Target, an NTP pyrophosphohydrolase from Schaalia georgiae: MDNKYGTSDGYTSPQTPESIAEEMRTCLTAPRYLDGFECFCIVVWPLPDGVSDPTNMPRRSQGLTDYIQCGGSTRAMSVEIRATHQDGSYQHWAVAREPIADPDKWVSIEWEGPLGSFAIHVHPEEAFTGEQAAPVFRDYIAGGALPPSELLRPLDI

Starting design, an 83-residue minibinder: MRFLIHIVSSSSDDDDDVDVDVEGFGEVAIVLYRYVREDGLRMIVLILQLKSGRLLPFLVPDDEDESVRELAERVLREFLERR

The site centred on the target strand running from Cys41 to Pro46. The binder's first strand paired with it through backbone hydrogen bonds, while its fifth strand lay against target Cys41, Val43, Trp45, Tyr67 and Trp111, and its C-terminal end reached target Tyr90 and Ile157. All structures and binding outcomes described here were predicted by computation, and none was measured in an assay.

Each step was made on the baseline, meaning the best design up to that point.

## Step 1: p.Pro61Ala

The calculation was indifferent to p.Pro61Ala, and the starting design remained the baseline. Pro61, in the binder's fifth strand, had rested against target Ser61, whereas alanine touched target Arg59. Binder Phe3 also lost target Ile20, and binder Arg83 its salt bridge to target Asp156. The proline ring appeared dispensable.

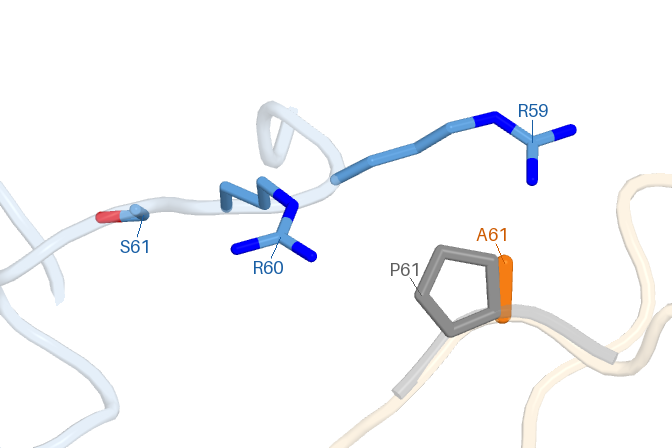
The p.Pro61Ala substitution near target Arg59, Arg60 and Ser61, with the old side chain in gray, the new one in orange and target residues in blue. Here and below, any dashes link polar atoms that lie close in one sampled model; a bond that most other predictions lack is treated as absent in the text.

## Step 2: p.Tyr35Gln, p.Gly53Trp, p.Arg82Met

Together, p.Tyr35Gln, p.Gly53Trp and p.Arg82Met were strongly disfavored by the calculation and were dropped. The variant could not be placed reliably on the target. In the baseline, binder Tyr35 had no lasting contact, Gly53 grazed target Trp111 and Ala119, and binder Arg82 hydrogen-bonded to target Gly88 and Tyr90. This step alone could not apportion the damage.

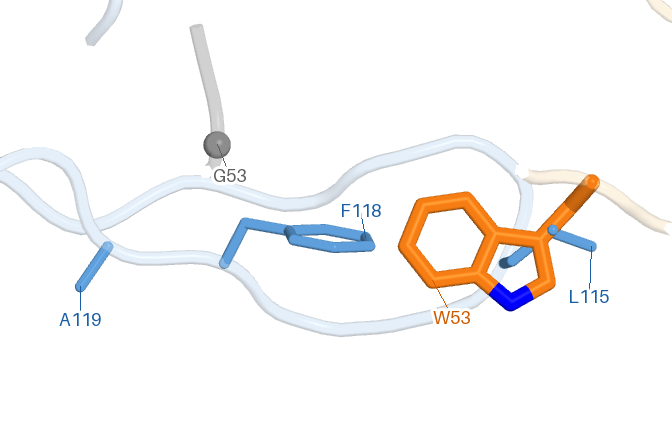
The p.Gly53Trp substitution laid onto the earlier pose, beside target Leu115, Phe118 and Ala119.

## Step 3: p.Gly53Val

On its own, p.Gly53Val was strongly disfavored and was not kept. Despite glycine's faint contact with the target, this one change in the fifth strand left no credible binding arrangement. The position may have had no room for a side chain, or may have needed a backbone conformation that only glycine adopts easily.

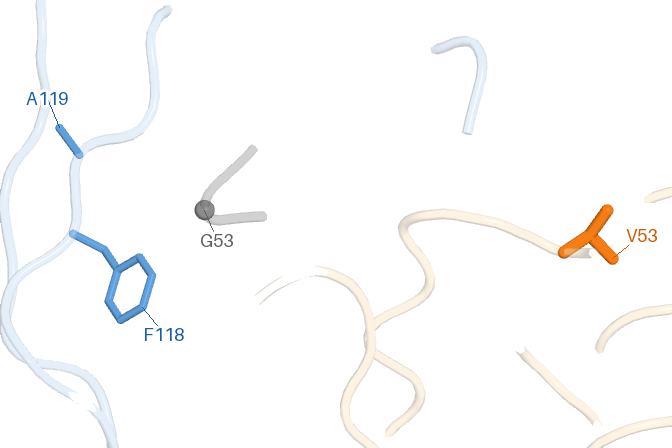
The p.Gly53Val substitution laid onto the earlier pose, with target Phe118 and Ala119.

## Step 4: p.Leu4Arg, p.Ser9Ile

The pair p.Leu4Arg and p.Ser9Ile came out level with the baseline, which stayed. Binder Leu4 had paired with target Trp45, but in a shifted pose binder Ile5 took over that backbone bond. Arg4 lay against target Ile20, Val44, Pro46 and Ile141, previously the partners of binder Phe3. Ile9 packed and paired with target Phe40, which serine had only brushed. The first strand seemed able to slip in register without net cost.

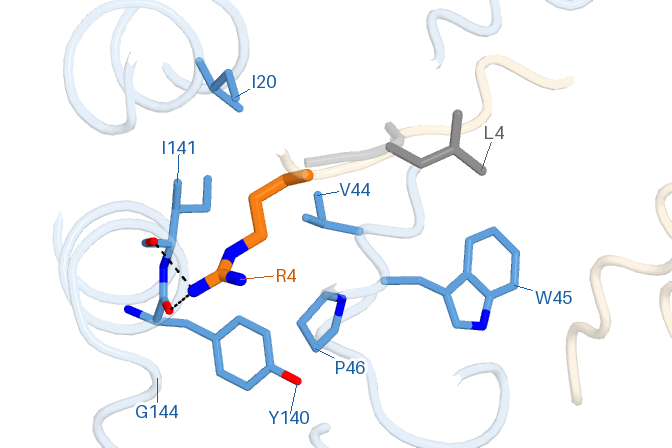
The p.Leu4Arg substitution among target Ile20, Val44, Trp45, Pro46 and Ile141, with the old binder laid onto the new pose.

## Step 5: p.Ser9Ala, p.Phe25Ala, p.Gly53Ser

The calculation heavily disfavored p.Ser9Ala with p.Phe25Ala and p.Gly53Ser, and the set was discarded. No trustworthy complex emerged, although binder Ser9 and Gly53 had only skimmed the target and Phe25 had no stable contact with it. Step 3 made the loss of glycine a likely cause, though removing the phenylalanine ring could also have disturbed the binder's fold.

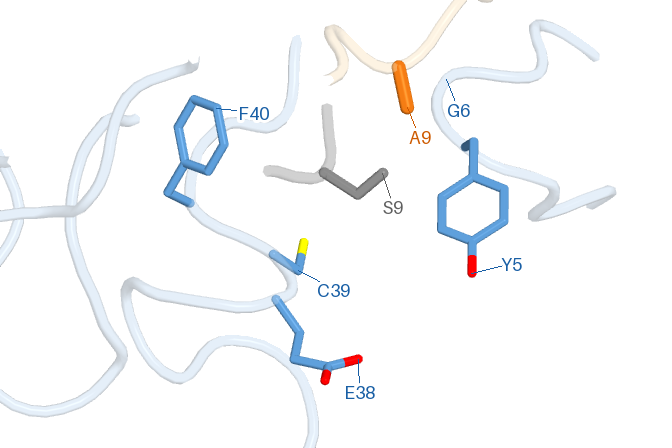
The p.Ser9Ala substitution laid onto the earlier pose, near target Tyr5, Gly6 and Glu38 to Phe40.

## Step 6: p.Gly53Ala, p.Leu56Phe

Combining p.Gly53Ala with p.Leu56Phe was disfavored by a wide margin, leaving the baseline unchanged. Binder Leu56 had touched target Ile157, and the variant's placement was too uncertain to show what phenylalanine did there. Even a methyl group at position 53 may have been too much, but the two substitutions were not separated.

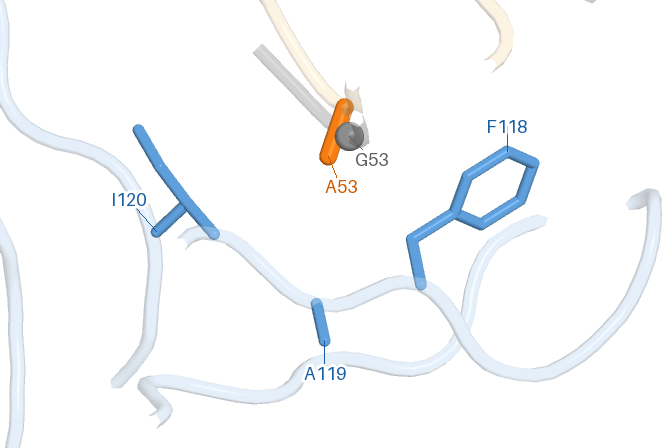
The p.Gly53Ala substitution with target Phe118, Ala119 and Ile120.

## Step 7: p.His6Met, p.Ser10Arg

The first-strand substitutions p.His6Met and p.Ser10Arg were favored by the calculation and entered the baseline. Met6 gave up histidine's hydrogen bonds to target Thr7 and Ser8, but kept the packing against Thr7 and Trp45 and the backbone bond to Val43. Arg10 retained the backbone bond to target Glu38, lay along Phe37 and Glu38, and formed a salt bridge with Glu112.

A flexible nonpolar chain suits a tryptophan neighbour, and a positive charge suits an acidic patch, so either could have helped. The gain came despite the loss of binder Arg83's salt bridge to target Asp156.

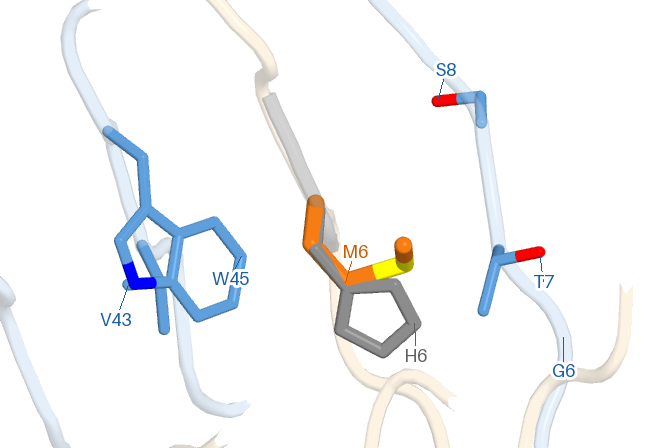
The p.His6Met substitution beside target Thr7, Ser8, Val43 and Trp45.

## Step 8: p.Glu38Thr, p.Arg54Lys, p.Phe58Asp

A variant carrying p.Glu38Thr, p.Arg54Lys and p.Phe58Asp was sharply disfavored and set aside. It had no dependable pose. Binder Glu38 had paired with target Thr55, Arg54 had formed a salt bridge with target Glu80, and Phe58 had lightly touched target Trp45 and Arg82. Lysine preserved the charge at position 54, so exchanging an aromatic ring for a carboxylate was chemically the harshest change, though its effect was not isolated.

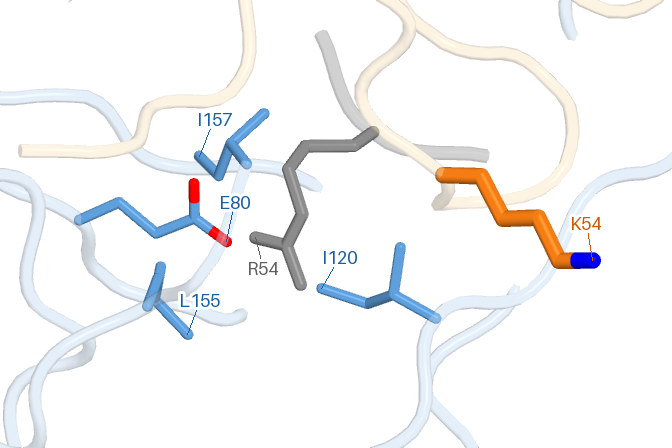
The p.Arg54Lys substitution laid onto the earlier pose, with target Glu80, Leu155 and Ile157.

## Step 9: p.Arg37Glu

The calculation favored the charge reversal p.Arg37Glu, which was carried forward. In the third strand, Arg37 had contacted target Thr55 and Met57, while glutamate held no persistent contact. The pose shifted, bringing binder Leu4 against target Thr12 and Leu47 and giving binder Ile5 a backbone bond to target Tyr11. The benefit was presumably indirect, with release of the arginine contact letting the first strand settle differently.

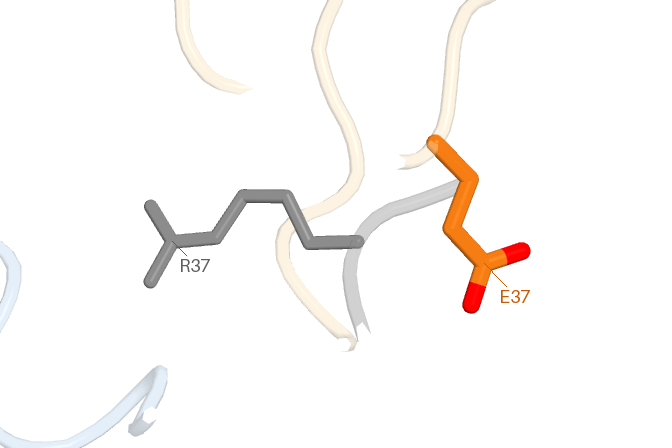
The p.Arg37Glu substitution, with the old binder laid onto the new pose and no target residue near enough to draw.

## Step 10: p.Val18Leu, p.Ile30Val, p.Pro57Val

Taken together, p.Val18Leu, p.Ile30Val and p.Pro57Val were strongly disfavored and went no further. The binder moved, and its positions 18 and 30 both left target Tyr5. Pro57 had nestled among target Val43, Trp45, Tyr67 and Gln69, but valine kept only Val43 and Trp45 and lost a backbone hydrogen bond to target Arg82. Proline's compact ring may have fitted this aromatic surface better, although any of the substitutions could have contributed.

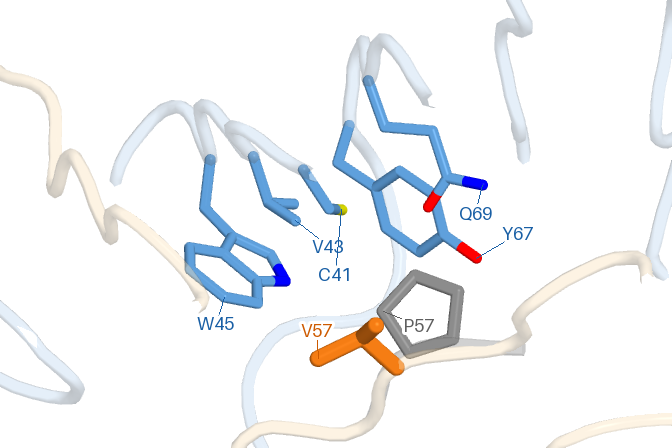
The p.Pro57Val substitution among target Val43, Trp45, Tyr67 and Gln69.

## Step 11: p.Arg82Asp

In the binder's helix, p.Arg82Asp was disfavored by the calculation and was not adopted. Arginine had hydrogen-bonded to target Gly88 and Tyr90 and lain against that tyrosine. Aspartate formed a salt bridge with target Arg60 instead, and binder Phe79 also lost Tyr90. The new ion pair apparently could not replace what the longer side chain had anchored.

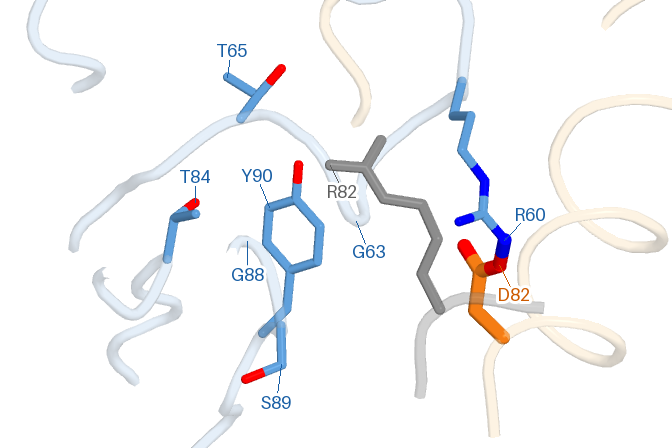
The p.Arg82Asp substitution with target Arg60, Gly88 and Tyr90.

## Step 12: p.Val36Pro, p.Glu38Ile

Neither favored nor disfavored, p.Val36Pro with p.Glu38Ile left the baseline as it was. Binder position 36 had no regular target partner in either form. Ile38 traded glutamate's hydrogen bond to target Thr12 for nonpolar contact with Leu47, while binder Ile5 lost its hold on target Tyr11. These changes may have cancelled out.

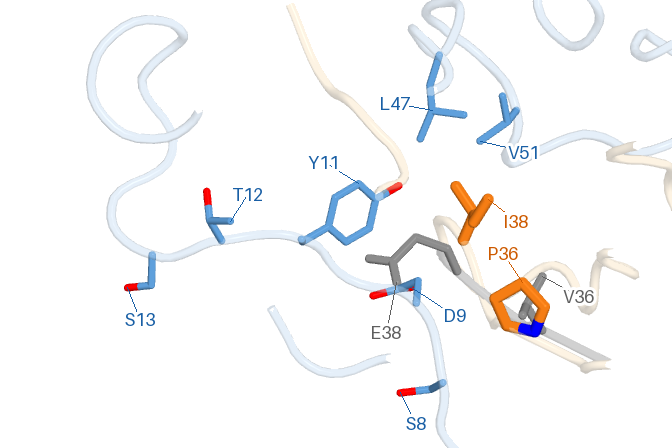
The p.Glu38Ile and p.Val36Pro substitutions near target Tyr11, Thr12, Leu47 and Val51.

## Step 13: p.Val31Tyr

Introducing p.Val31Tyr made no appreciable difference to the calculation, so valine was retained. The larger third-strand side chain kept target Phe40 and also reached Pro114. However, the pose shifted and binder Leu4 and Ile5 lost target Thr12 and Tyr11 respectively, which may have offset the added packing.

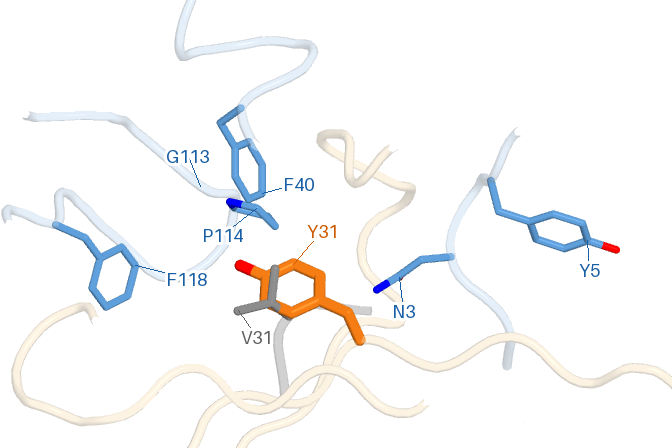
The p.Val31Tyr substitution beside target Tyr5, Phe40, Pro114 and Phe118.

## Step 14: p.Val8Pro, p.Val18Ile, p.Glu38Ile

The combination of p.Val8Pro, p.Val18Ile and p.Glu38Ile was favored by the calculation and became the baseline. Pro8, which has no amide hydrogen to donate, stayed against target Cys41 but lost valine's backbone bonds to Phe40 and Cys41. Binder loop residue 18 moved from target Tyr5 to Pro114, and Ile38 met target Leu47 and Val51. Binder Ile7 gained target Cys27 and Cys39.

Better nonpolar packing plausibly outweighed the lost hydrogen bonds. No single substitution could be credited, and p.Glu38Ile had brought no net gain in different company at step 12.

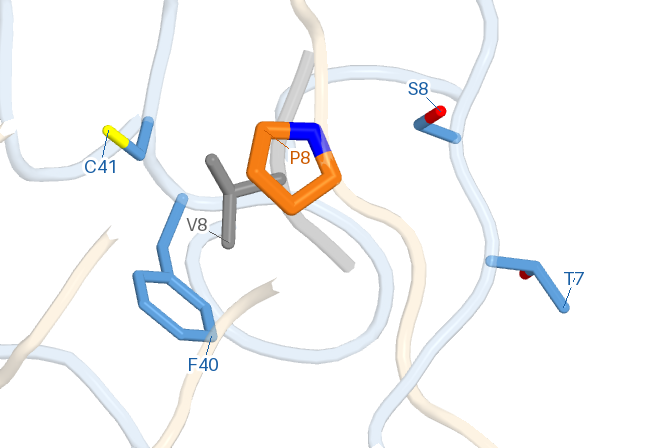
The p.Val8Pro substitution with target Thr7, Ser8, Phe40 and Cys41.

## Step 15: p.Asp17Leu

The outcome for p.Asp17Leu was essentially neutral, and it was not taken up. This binder loop residue exchanged a salt bridge with target Lys4 for packing against Leu115, while neighbouring binder Ile18 lost target Pro114. The loop seemed about equally well served by a charged or a nonpolar contact.

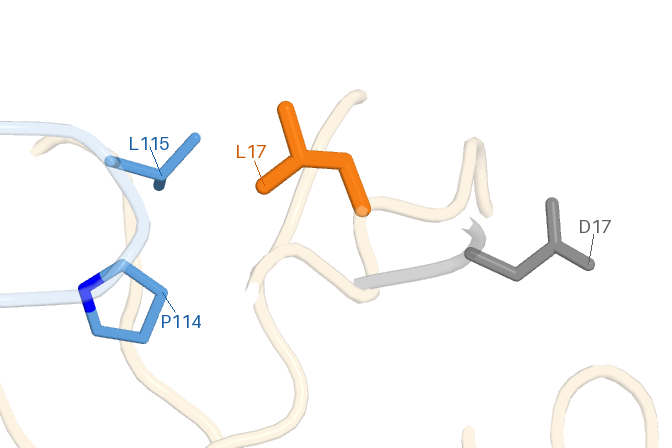
The p.Asp17Leu substitution near target Pro114 and Leu115, with the old binder laid onto the new pose.

## Step 16: p.Met43Val, p.Glu66Ile, p.Arg82Trp

The calculation disfavored p.Met43Val, p.Glu66Ile and p.Arg82Trp as a group, and the baseline stood. The binder's shorter Val43 no longer reached target Val51, and position 66 had no steady partner before or after. Trp82 lay against target Ser61, Gln62, Arg82 and Tyr90 but lacked arginine's hydrogen bonds to Gln62, Gly88 and Tyr90. A cost from losing those bonds would agree with step 11, although first-strand contacts were lost as well.

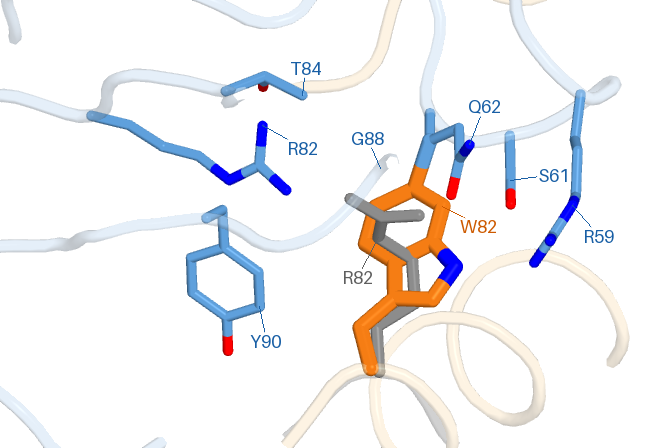
The binder's p.Arg82Trp substitution among target Ser61, Gln62, Arg82, Gly88 and Tyr90.

## Step 17: p.Ser11Pro

With p.Ser11Pro the calculation showed no preference, and serine stayed. In the loop after the binder's first strand, serine had touched target Gly6, whereas proline had no consistent partner. That contact appeared to contribute little.

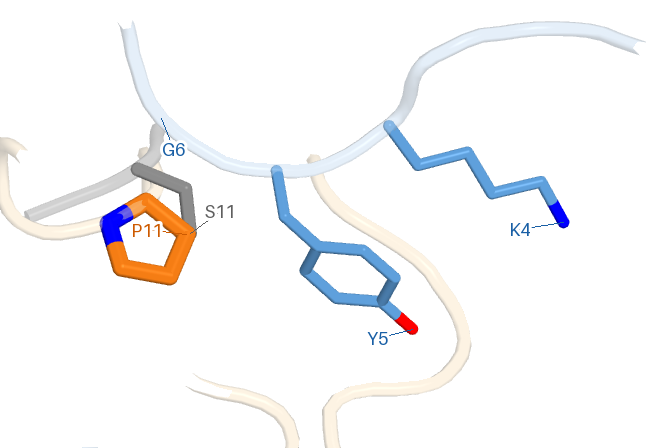
The p.Ser11Pro substitution near target Lys4, Tyr5 and Gly6.

## Step 18: p.Arg10Ala

The p.Arg10Ala variant was on a par with the baseline and did not replace it. Alanine lost the hydrogen bonds to the backbone of target Phe37 and Glu112 but still packed and paired with Glu38. Main-chain pairing therefore seemed to matter more here than the arginine side chain. This hinted at Met6 as the source of the gain in step 7, though the design had changed in between.

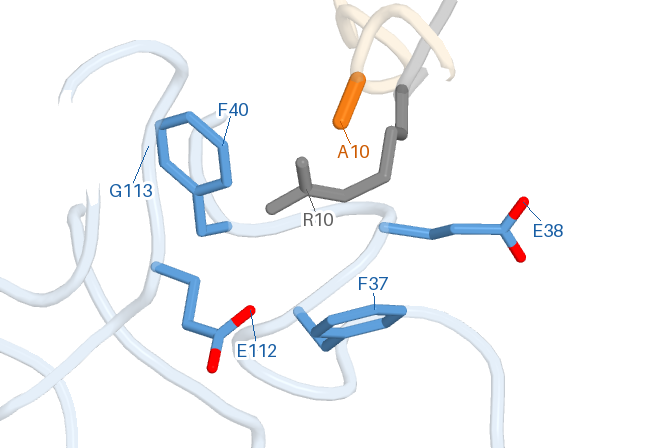
The p.Arg10Ala substitution with target Phe37, Glu38 and Glu112.

## Step 19: p.Leu32His

The third-strand substitution p.Leu32His was disfavored by the calculation and was rejected. Leucine had rested on target Ser8, and histidine made no lasting contact. Binder Ile5 and Met6 also lost target Tyr11 and Gly10 respectively. Leucine may have helped hold the target's N-terminal segment alongside the first strand in a way the more polar ring could not.

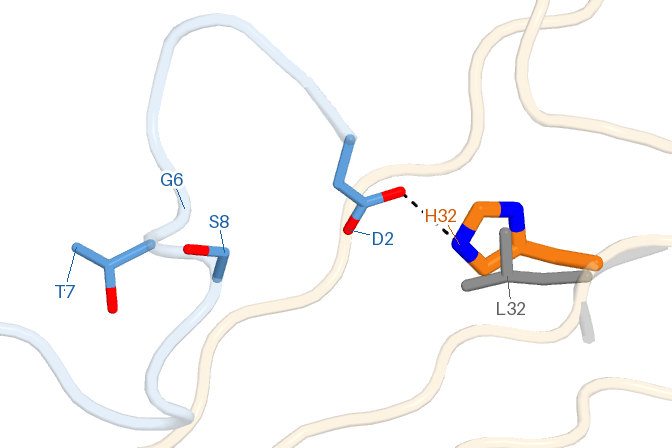
The p.Leu32His substitution beside target Asp2, Gly6, Thr7 and Ser8.

## The resulting design

The best design overall came from step 14: MRFLIMIPSRSSDDDDDIDVDVEGFGEVAIVLYRYVEIDGLRMIVLILQLKSGRLLPFLVPDDEDESVRELAERVLREFLERR

It carried p.His6Met, p.Val8Pro, p.Ser10Arg, p.Val18Ile, p.Arg37Glu and p.Glu38Ile. The calculation strongly favored it over the starting design, and its interface was predicted with confidence.

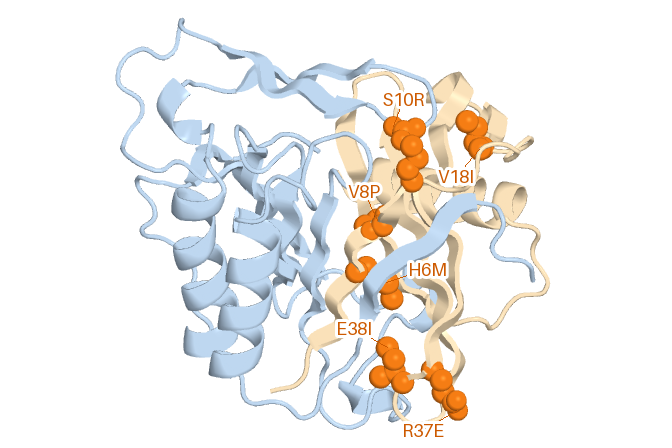
The whole final complex, with the target in pale blue, the binder in pale orange and side chains that differ from the start as orange spheres.

## What the predictions favored

The predictions favored a first strand that paired its backbone with the target on both sides, along Val43 to Leu47 and Thr7 to Tyr11, and presented nonpolar side chains. Binder Phe3, Ile5 and Ile7 covered a surface including target Ile20, Met24, Ile42 and Val44, while binder Leu4 and Met6 lay against target Trp45. In support, leucine was preferred to histidine at binder position 32, and glutamate to arginine at 37. Binder Pro8, Ile18 and Ile38 were favored as a set.

In the fifth strand, the best design kept Gly53, a positive Arg54 facing target Glu80, a nonpolar Leu55 against target Trp111, and the compact Pro57 beside target Trp45 and Tyr67. At binder position 82, the predictions favored the long, hydrogen-bonding arginine that reached target Gly88 and Tyr90.

The clearest thing to avoid was replacing binder Gly53, since every variant that did so was strongly disfavored, although only valine was tried alone. Aspartate at 82 also reduced predicted binding, and changes at 54, 57 and 58 were suspect on the evidence of combinations only. Binder positions 10, 11, 17, 31 and 61 each tolerated a single substitution without gain, so a new local contact was not in itself enough to improve predicted binding.